Minibinder design against a Trm112 family protein

The target is a Trm112 family protein from Amycolatopsis, or possibly one domain of it.

Target sequence: MTLDRHLLTVLACAIDKHALLYFADDQILYNPRLRRLYRIESGIPMMRADLASPVDEPRHRDLVRRAPAEASATLGESVDAVVSTVD

Starting minibinder: MKKLLEALLYALGRESFGMKKGENILDVFFNTLETAVEKYEKNPEKILEKLDSLSKYIESRKKKASGREKKIYSKQLKFIKEMKKEVRKEMQ

Predicted structure:
Amino acid sequence: MTLDRHLLTVLACAIDKHALLYFADDQILYNPRLRRLYRIESGIPMMRADLASPVDEPRHRDLVRRAPAEASATLGESVDAVVSTVD
Amino acid sequence: MKKLLEALLYALGRESFGMKKGENILDVFFNTLETAVEKYEKNPEKILEKLDSLSKYIESRKKKASGREKKIYSKQLKFIKEMKKEVRKEMQ
Repeated sequence: MTLDRHLLTVLACAIDKHALLYFADDQILYNPRLRRLYRIESGIPMMRADLASPVDEPRHRDLVRRAPAEASATLGESVDAVVSTVD
Repeated sequence: MKKLLEALLYALGRESFGMKKGENILDVFFNTLETAVEKYEKNPEKILEKLDSLSKYIESRKKKASGREKKIYSKQLKFIKEMKKEVRKEMQ
């Protein structure tokens, strides 16, 4: 199930308040800067800092690699803009 | 505007809309308002735009809901309407 398009325009990371990467197949919102993900359950993202899960290096690299083809960015940002902030 | 947004966050934090804690959309509401406080406090049109988008999301969920959920979403939509009204009062 795809997240509501209006919701994508309002969501930000609960920790740093910047845009997230939405992966529909994985049902997550991912912060590649802090390597934290938020789960989406029944169309509702669990947008609390204490509900963010850490992401290890291999999964981080996989998500970043997949982002251009598979992700959308929140807050009206582009995927390229969000990924370009990651070194 | 920052004081208003903080007051709205406080009011929202006391609101359950008849839901159990952690089982509802309140995290999305808080995320939206917290972001507004941090990023958009000097741009009330952007705040209104975000609140309008949140309303459209809740409306889409309400269309698919029944019974208890539908009543909850109606209360949430009313709460957002009041938030937008307060933001507009701060604009001139």

All structures and outcomes described here are computed predictions, not experimental measurements.

1. The starting design is the first incumbent, the best design so far. The first candidate has histidine in place of its Ile25, a helix 2 residue that grazes the target's Ile44. Predicted binding is weaker. Histidine makes the same marginal contact, while the binder's Lys39 loses its hydrogen bond to the backbone of target Lys17. A polar ring probably suits the nonpolar Ile44 less well.

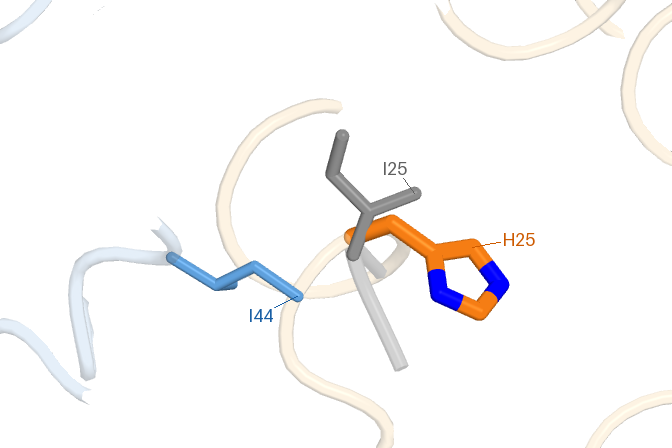
Histidine in place of Ile25 beside target Ile44, with the old side chain gray, the new one orange and target residues blue. Throughout, dashed lines are the polar contacts of just the one model drawn; the text follows the consensus of the predictions, so the two can differ.

2. Aspartate is tried in place of the binder's Asn24, which also lies at the fringe of target Ile44. This is expected to reduce affinity greatly. Aspartate settles against target Met46, and the bond from binder Lys39 to the Lys17 backbone is again lost. The likely cost is a negative charge held against a hydrophobic surface.

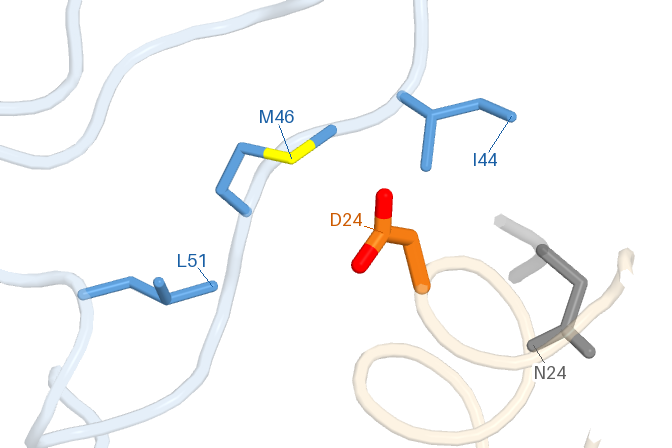
Aspartate in place of Asn24, with target Ile44, Met46 and Leu51.

3. This candidate has lysine in place of Phe17, a binder loop residue without lasting target contact, and isoleucine in place of Thr32, which brushes target Val10. It is expected to be a much weaker binder. Ile32 rests against Val10 and the new lysine stays clear of the target, but binder Ser53 loses its hydrogen bond to target Thr9. Removing the phenylalanine may disturb the binder's own fold, although the two effects cannot be separated.

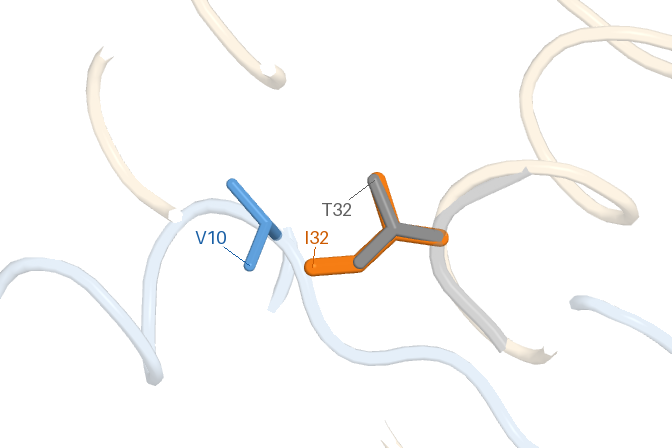
Isoleucine in place of Thr32, with target Val10.

4. Helix 3 receives tyrosine in place of Lys50, which meets target Val10 and hydrogen-bonds to the Thr9 backbone, and phenylalanine in place of Arg61, which lies against target Ile44. The mutations are expected to reduce affinity. The binder shifts, bringing Tyr50 onto target Leu7 and Val10, and Phe61 onto Gly43 and Ile44. Binder Thr35 moves from target Ala12 to Val10, and Lys39 trades its bonds with target Lys17 and His18 for one to the Thr9 backbone. The new contacts apparently do not repay those lost.

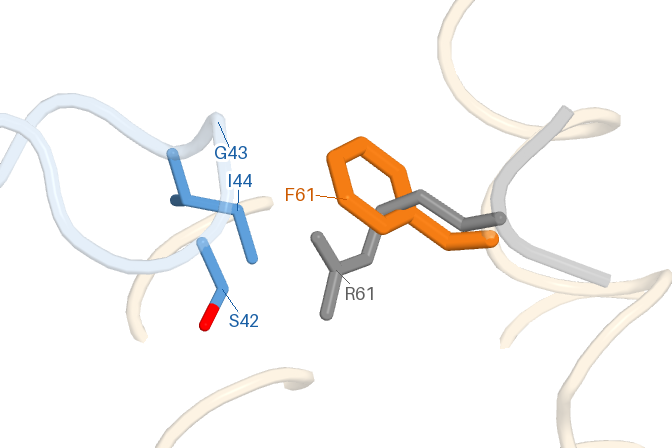
Phenylalanine in place of Arg61, with target Ser42, Gly43 and Ile44, the old binder overlaid on the new pose.

5. The binder takes valine in place of both Asn24 and Asp27, tryptophan in place of Thr35 and histidine in place of Lys56. The original residues touch target Ile44 (lightly), Arg48, Ala12 and His6, respectively. Predicted binding is far weaker, and the binder cannot be placed reliably. Losing the acid beside Arg48 or crowding Ala12 with tryptophan could each contribute.

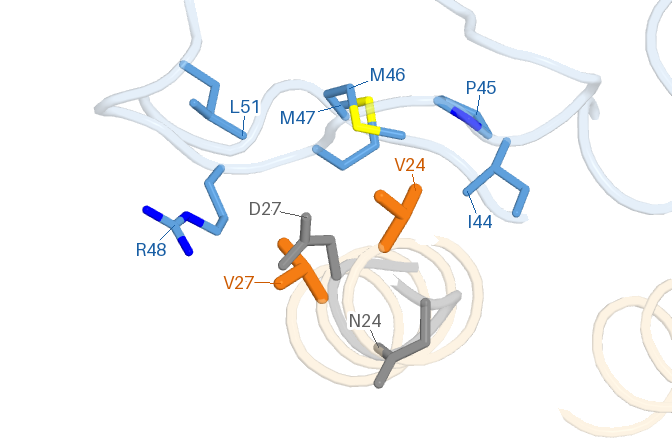
Valine in place of Asn24 and Asp27, overlaid on the earlier pose near target Ile44, Met46 and Arg48.

6. Here the binder has threonine in place of Lys39, isoleucine in place of Leu54, and histidine in place of both Lys56 and Ser60. Lys39 hydrogen-bonds to target Lys17 and His18, Leu54 grazes Val10, Lys56 leans on His6, and Ser60 hydrogen-bonds to Asp4. The candidate is expected to bind much more weakly. Its position on the target is uncertain, perhaps because polar anchors on both contacting helices change at once.

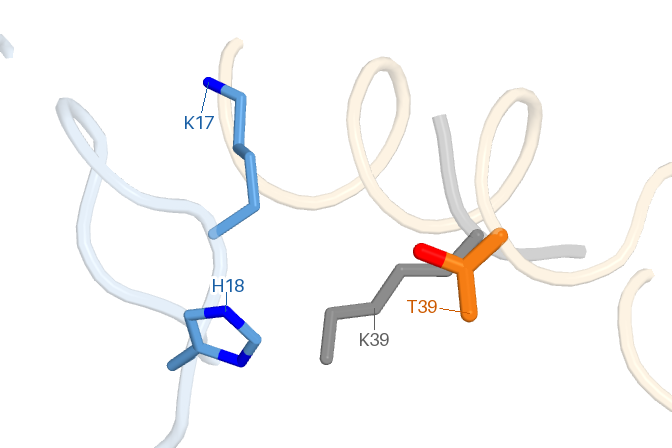
Threonine in place of Lys39, overlaid on the earlier pose near target Lys17 and His18.

7. The mutations are leucine in place of Tyr40, a binder loop residue skirting target Leu75, and tyrosine in place of Lys56, the partner of target His6. A large drop in affinity is expected. No dependable binding geometry emerges, so contacts cannot show which mutation matters.

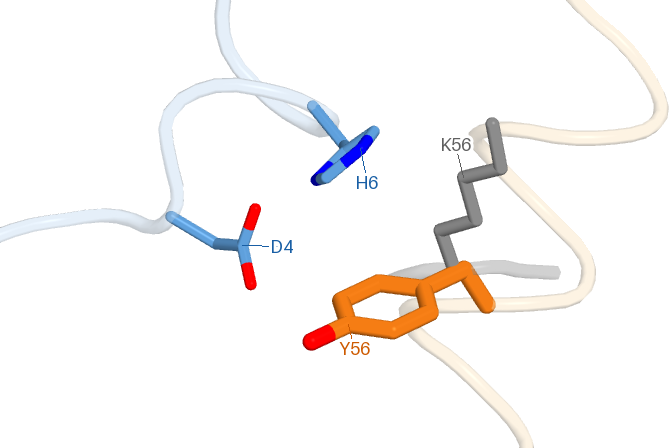
Tyrosine in place of Lys56, with target Asp4 and His6.

8. This candidate combines proline in place of Asn24, isoleucine in place of Thr32, arginine in place of Lys39 and arginine in place of Glu45. Asn24 and Thr32 lightly touch target Ile44 and Val10, Lys39 bonds to Lys17 and His18, and Glu45 has no regular partner. Predicted binding is stronger, and the candidate becomes the incumbent. Pro24 covers target Ile44 and Met46, Ile32 sits against Val10, and Arg45 remains off the interface. Arg39 keeps the bond to the Lys17 backbone while lying along Lys17 and His18. Better matching of nonpolar surfaces is a plausible cause, though no mutation can be credited individually.

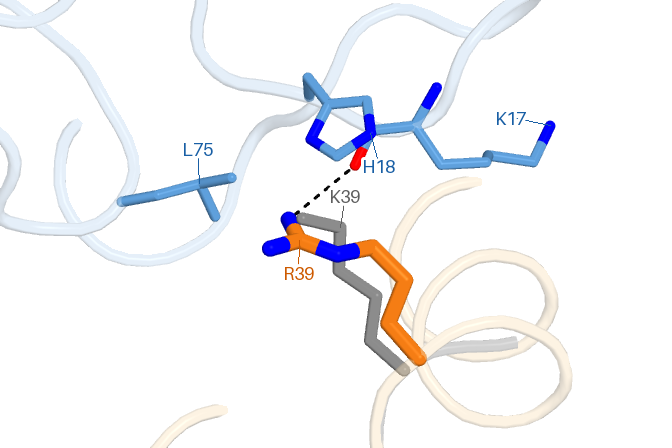
Arginine in place of Lys39, with target Lys17, His18 and Leu75.

9. The binder now receives proline in place of Val28, valine in place of Glu38, methionine in place of Lys56 and alanine in place of Tyr57. The first three contact target Pro45, Lys17 and His6, respectively, while Tyr57 covers Asp4 and Leu7 and bonds to the Gly43 backbone. The combination is expected to reduce affinity sharply. Pro28 and Val38 make only glancing contacts, Met56 retains His6, and Ala57 keeps only Leu7. Binder Arg61 leaves Ile44 and bonds to the Gly43 backbone. Losing the tyrosine ring probably hurts, and proline may distort helix 2.

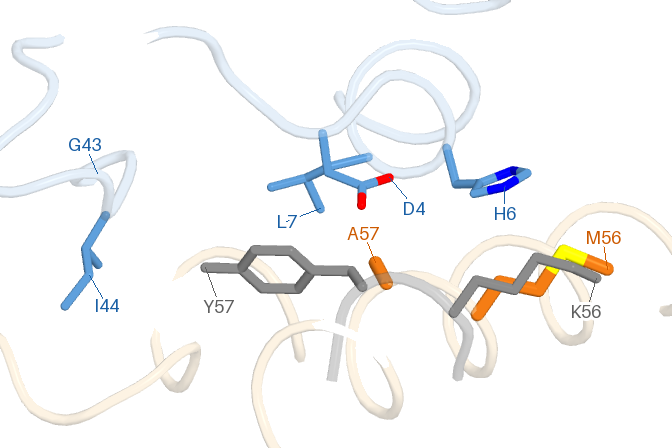
Alanine in place of Tyr57 and methionine in place of Lys56, with target Asp4, His6, Leu7, Gly43 and Ile44.

10. Helix 2 takes tryptophan in place of Ile32, which meets target Val10, and glutamine in place of Glu38, which meets target Lys17. Predicted binding is essentially unchanged, and the incumbent stays. Tryptophan only skims Val10, while glutamine preserves the Lys17 contact. Neither the close fit at position 32 nor the charge at 38 seems essential.

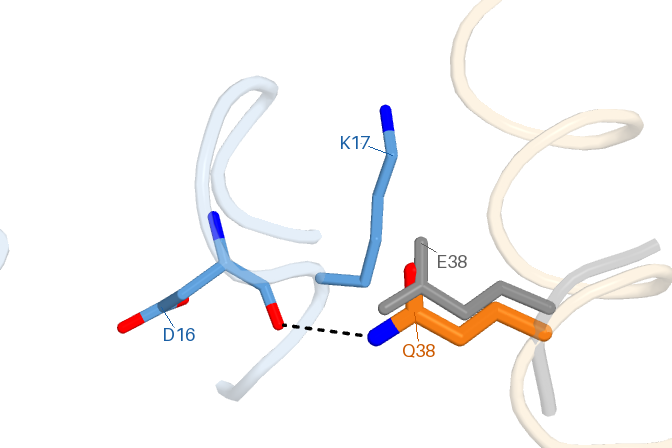
Glutamine in place of Glu38, with target Asp16 and Lys17.

11. This candidate has lysine in place of Arg39, phenylalanine in place of Tyr40, asparagine in place of Tyr57 and methionine in place of Arg61. Arg39 engages target Lys17 and His18, and Tyr40 brushes Leu75. Tyr57 spans target Asp4, Leu7 and Gly43, while Arg61 touches Ile44 and bonds to the Ser42 backbone. The result is expected to be a far weaker binder, with no trustworthy placement. Since lysine served at position 39 originally and the change at 40 is conservative, suspicion falls on positions 57 and 61.

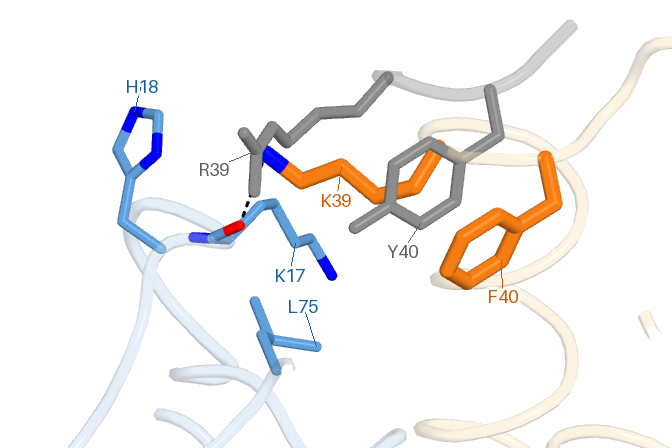
Lysine in place of Arg39 and phenylalanine in place of Tyr40, with target Lys17, His18 and Leu75.

12. The sole mutation is phenylalanine in place of the binder's Arg61, which contacts target Ile44 and the Ser42 backbone. Predicted binding is much weaker. The ring still meets Ile44 but cannot donate a hydrogen bond to Ser42. Together with candidates 4 and 11, this suggests that the position needs arginine's polar tip as well as its hydrocarbon stem.

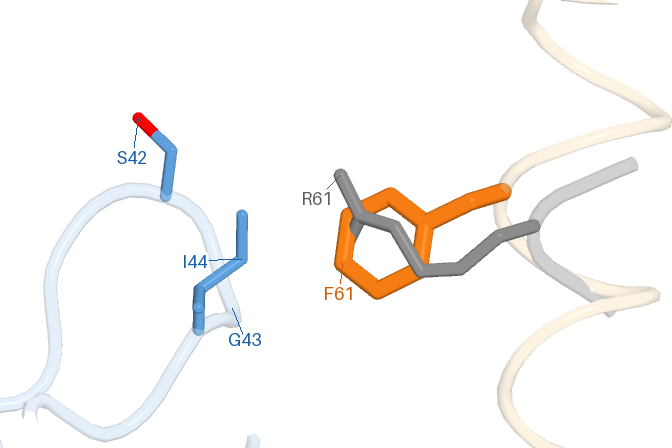
Phenylalanine in place of Arg61, with target Ser42, Gly43 and Ile44.

13. The binder takes leucine in place of Val28, which rests on target Pro45, and alanine in place of Glu90, a helix 4 residue without steady target contact. These mutations are expected to enhance affinity, and the candidate becomes the incumbent. Leu28 reaches target Leu7 and Met47 as well as Pro45, although binder Asn31 loses its bond to the Ala12 backbone. Ala90 gains no partner, so fuller hydrophobic contact at position 28 is the likelier explanation.

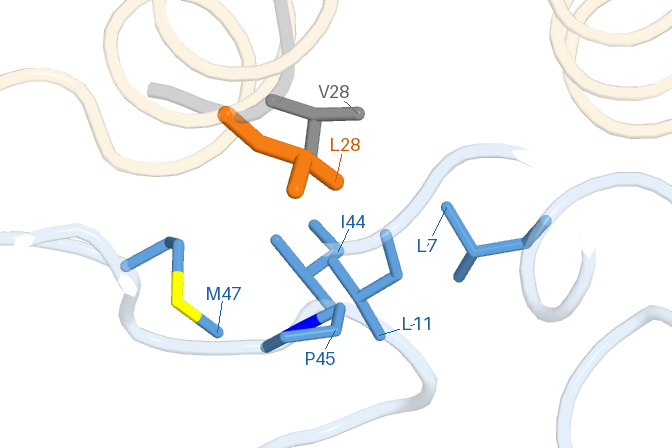
Leucine in place of Val28, with target Leu7, Leu11, Ile44, Pro45 and Met47.

14. Tryptophan is tried in place of the binder's Tyr40, near target Leu75, with isoleucine in place of Tyr57, which contacts target Asp4, Leu7 and Gly43. Affinity is expected to fall steeply. The modelled complex is too uncertain to read contacts from. Isoleucine lacks tyrosine's ring and hydroxyl, which may matter, but position 40 could also be responsible.

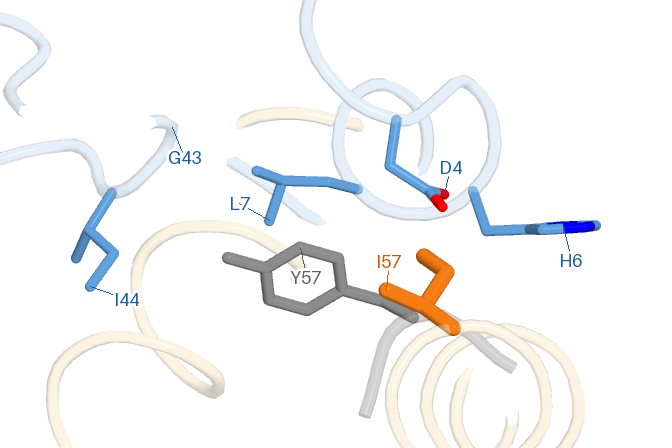
Isoleucine in place of Tyr57, overlaid on the earlier pose near target Asp4, Leu7 and Gly43.

15. This candidate has isoleucine in place of Ala36, a helix 2 residue with no persistent target contact. It is expected to be a stronger binder and becomes the incumbent. Isoleucine makes no steady contact either, and the bonds from binder Ser53 to target Thr9 and from Tyr57 to the Gly43 backbone disappear. The contacts do not explain the gain, which might come from firmer packing within the binder.

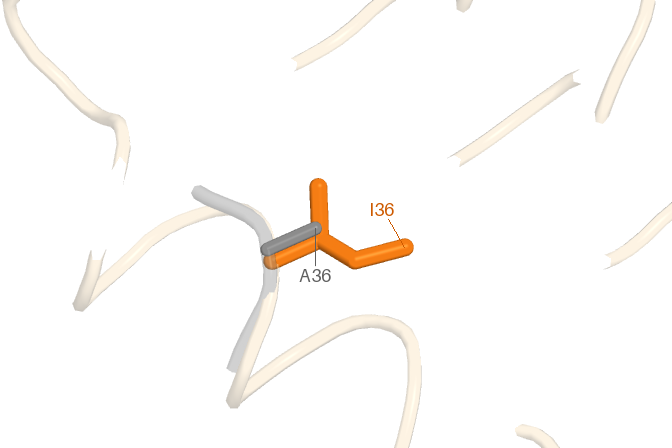
Isoleucine in place of Ala36, with no target residue near enough to be drawn.

16. Helix 3 receives alanine in place of Ser53, now only grazing target His6, Thr9 and Val10, and arginine in place of Glu59, which has no regular partner. Predicted affinity is about the same, so the incumbent is kept. Ala53 makes the same light contacts and Arg59 gains none, while binder Leu28 slips off target Leu7. The serine hydroxyl appears dispensable here.

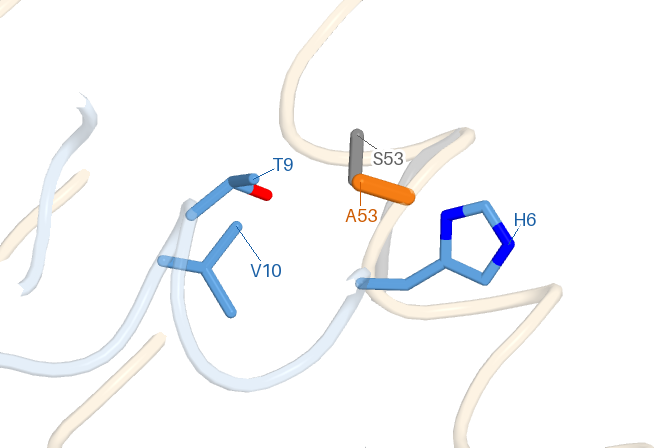
Alanine in place of Ser53, with target His6, Thr9 and Val10.

17. The mutations are alanine in place of the binder's Leu28, which contacts target Leu7, Pro45 and Met47, and glutamine in place of Glu38, beside target Lys17. Predicted binding is far weaker. Ala28 scarcely reaches Pro45 and Met47, and Gln38 loosens from Lys17, although binder Ile32 gains target Leu11. Because glutamine was tolerated in candidate 10, the probable cause is the gap left by removing leucine.

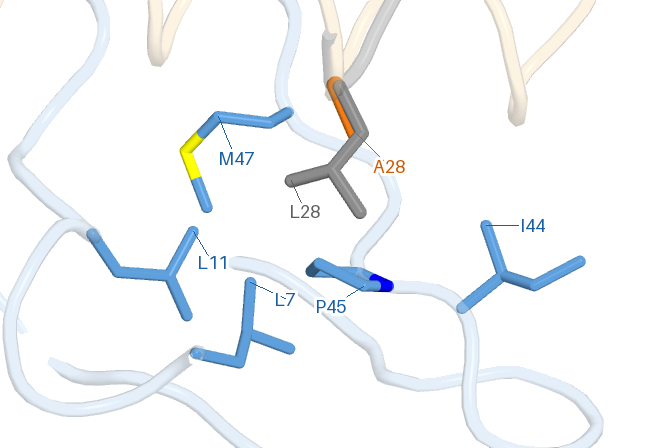
Alanine in place of Leu28, with target Leu7, Leu11, Ile44, Pro45 and Met47.

The best design overall is candidate 15, which carries Pro24, Leu28, Ile32, Ile36, Arg39, Arg45 and Ala90. Its interface is modelled with confidence, and it is expected to bind far more strongly than the starting design.

Final minibinder: MKKLLEALLYALGRESFGMKKGEPILDLFFNILETIVERYEKNPRKILEKLDSLSKYIESRKKKASGREKKIYSKQLKFIKEMKKEVRKAMQ

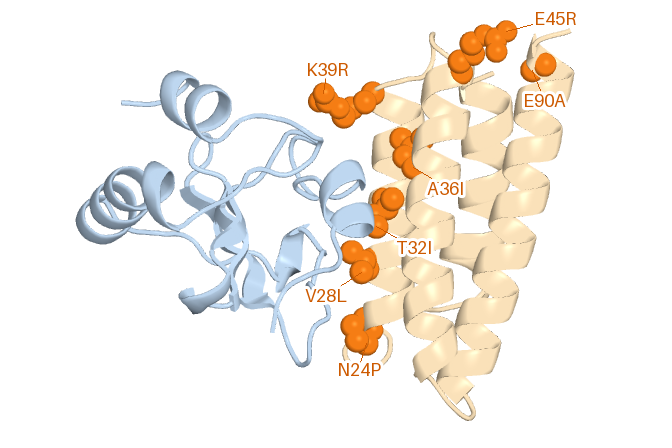
The whole final complex, with the target pale blue, the binder pale orange and side chains that differ from the start as orange spheres.

The predictions favor a binder whose helix 2 presents nonpolar side chains to the target's hydrophobic surface: proline at 24 against Met46, isoleucine at 25 against Ile44 and, especially, leucine at 28 against Leu7, Pro45 and Met47. Polar partners surround this patch, with binder Asp27 and Glu34 forming salt bridges to target Arg48 and Lys17, and Arg39 hydrogen-bonding to His18 and the Lys17 backbone. Behind the interface, isoleucine is preferred to alanine at 36.

On helix 3, the predictions favor keeping Arg61 against target Ile44. They also support retaining Lys50 at target Thr9 and Val10, Lys56 at His6, Tyr57 over Asp4 and Leu7, and Ser60 at Asp4, although these, like the binder's Tyr40, were only changed alongside other residues. Binder positions 32, 38, 53 and 59 appear more permissive. The clearest changes to avoid are aspartate at 24, histidine at 25 and phenylalanine at 61, and probably also a small residue at 28 or the loss of tyrosine at 57.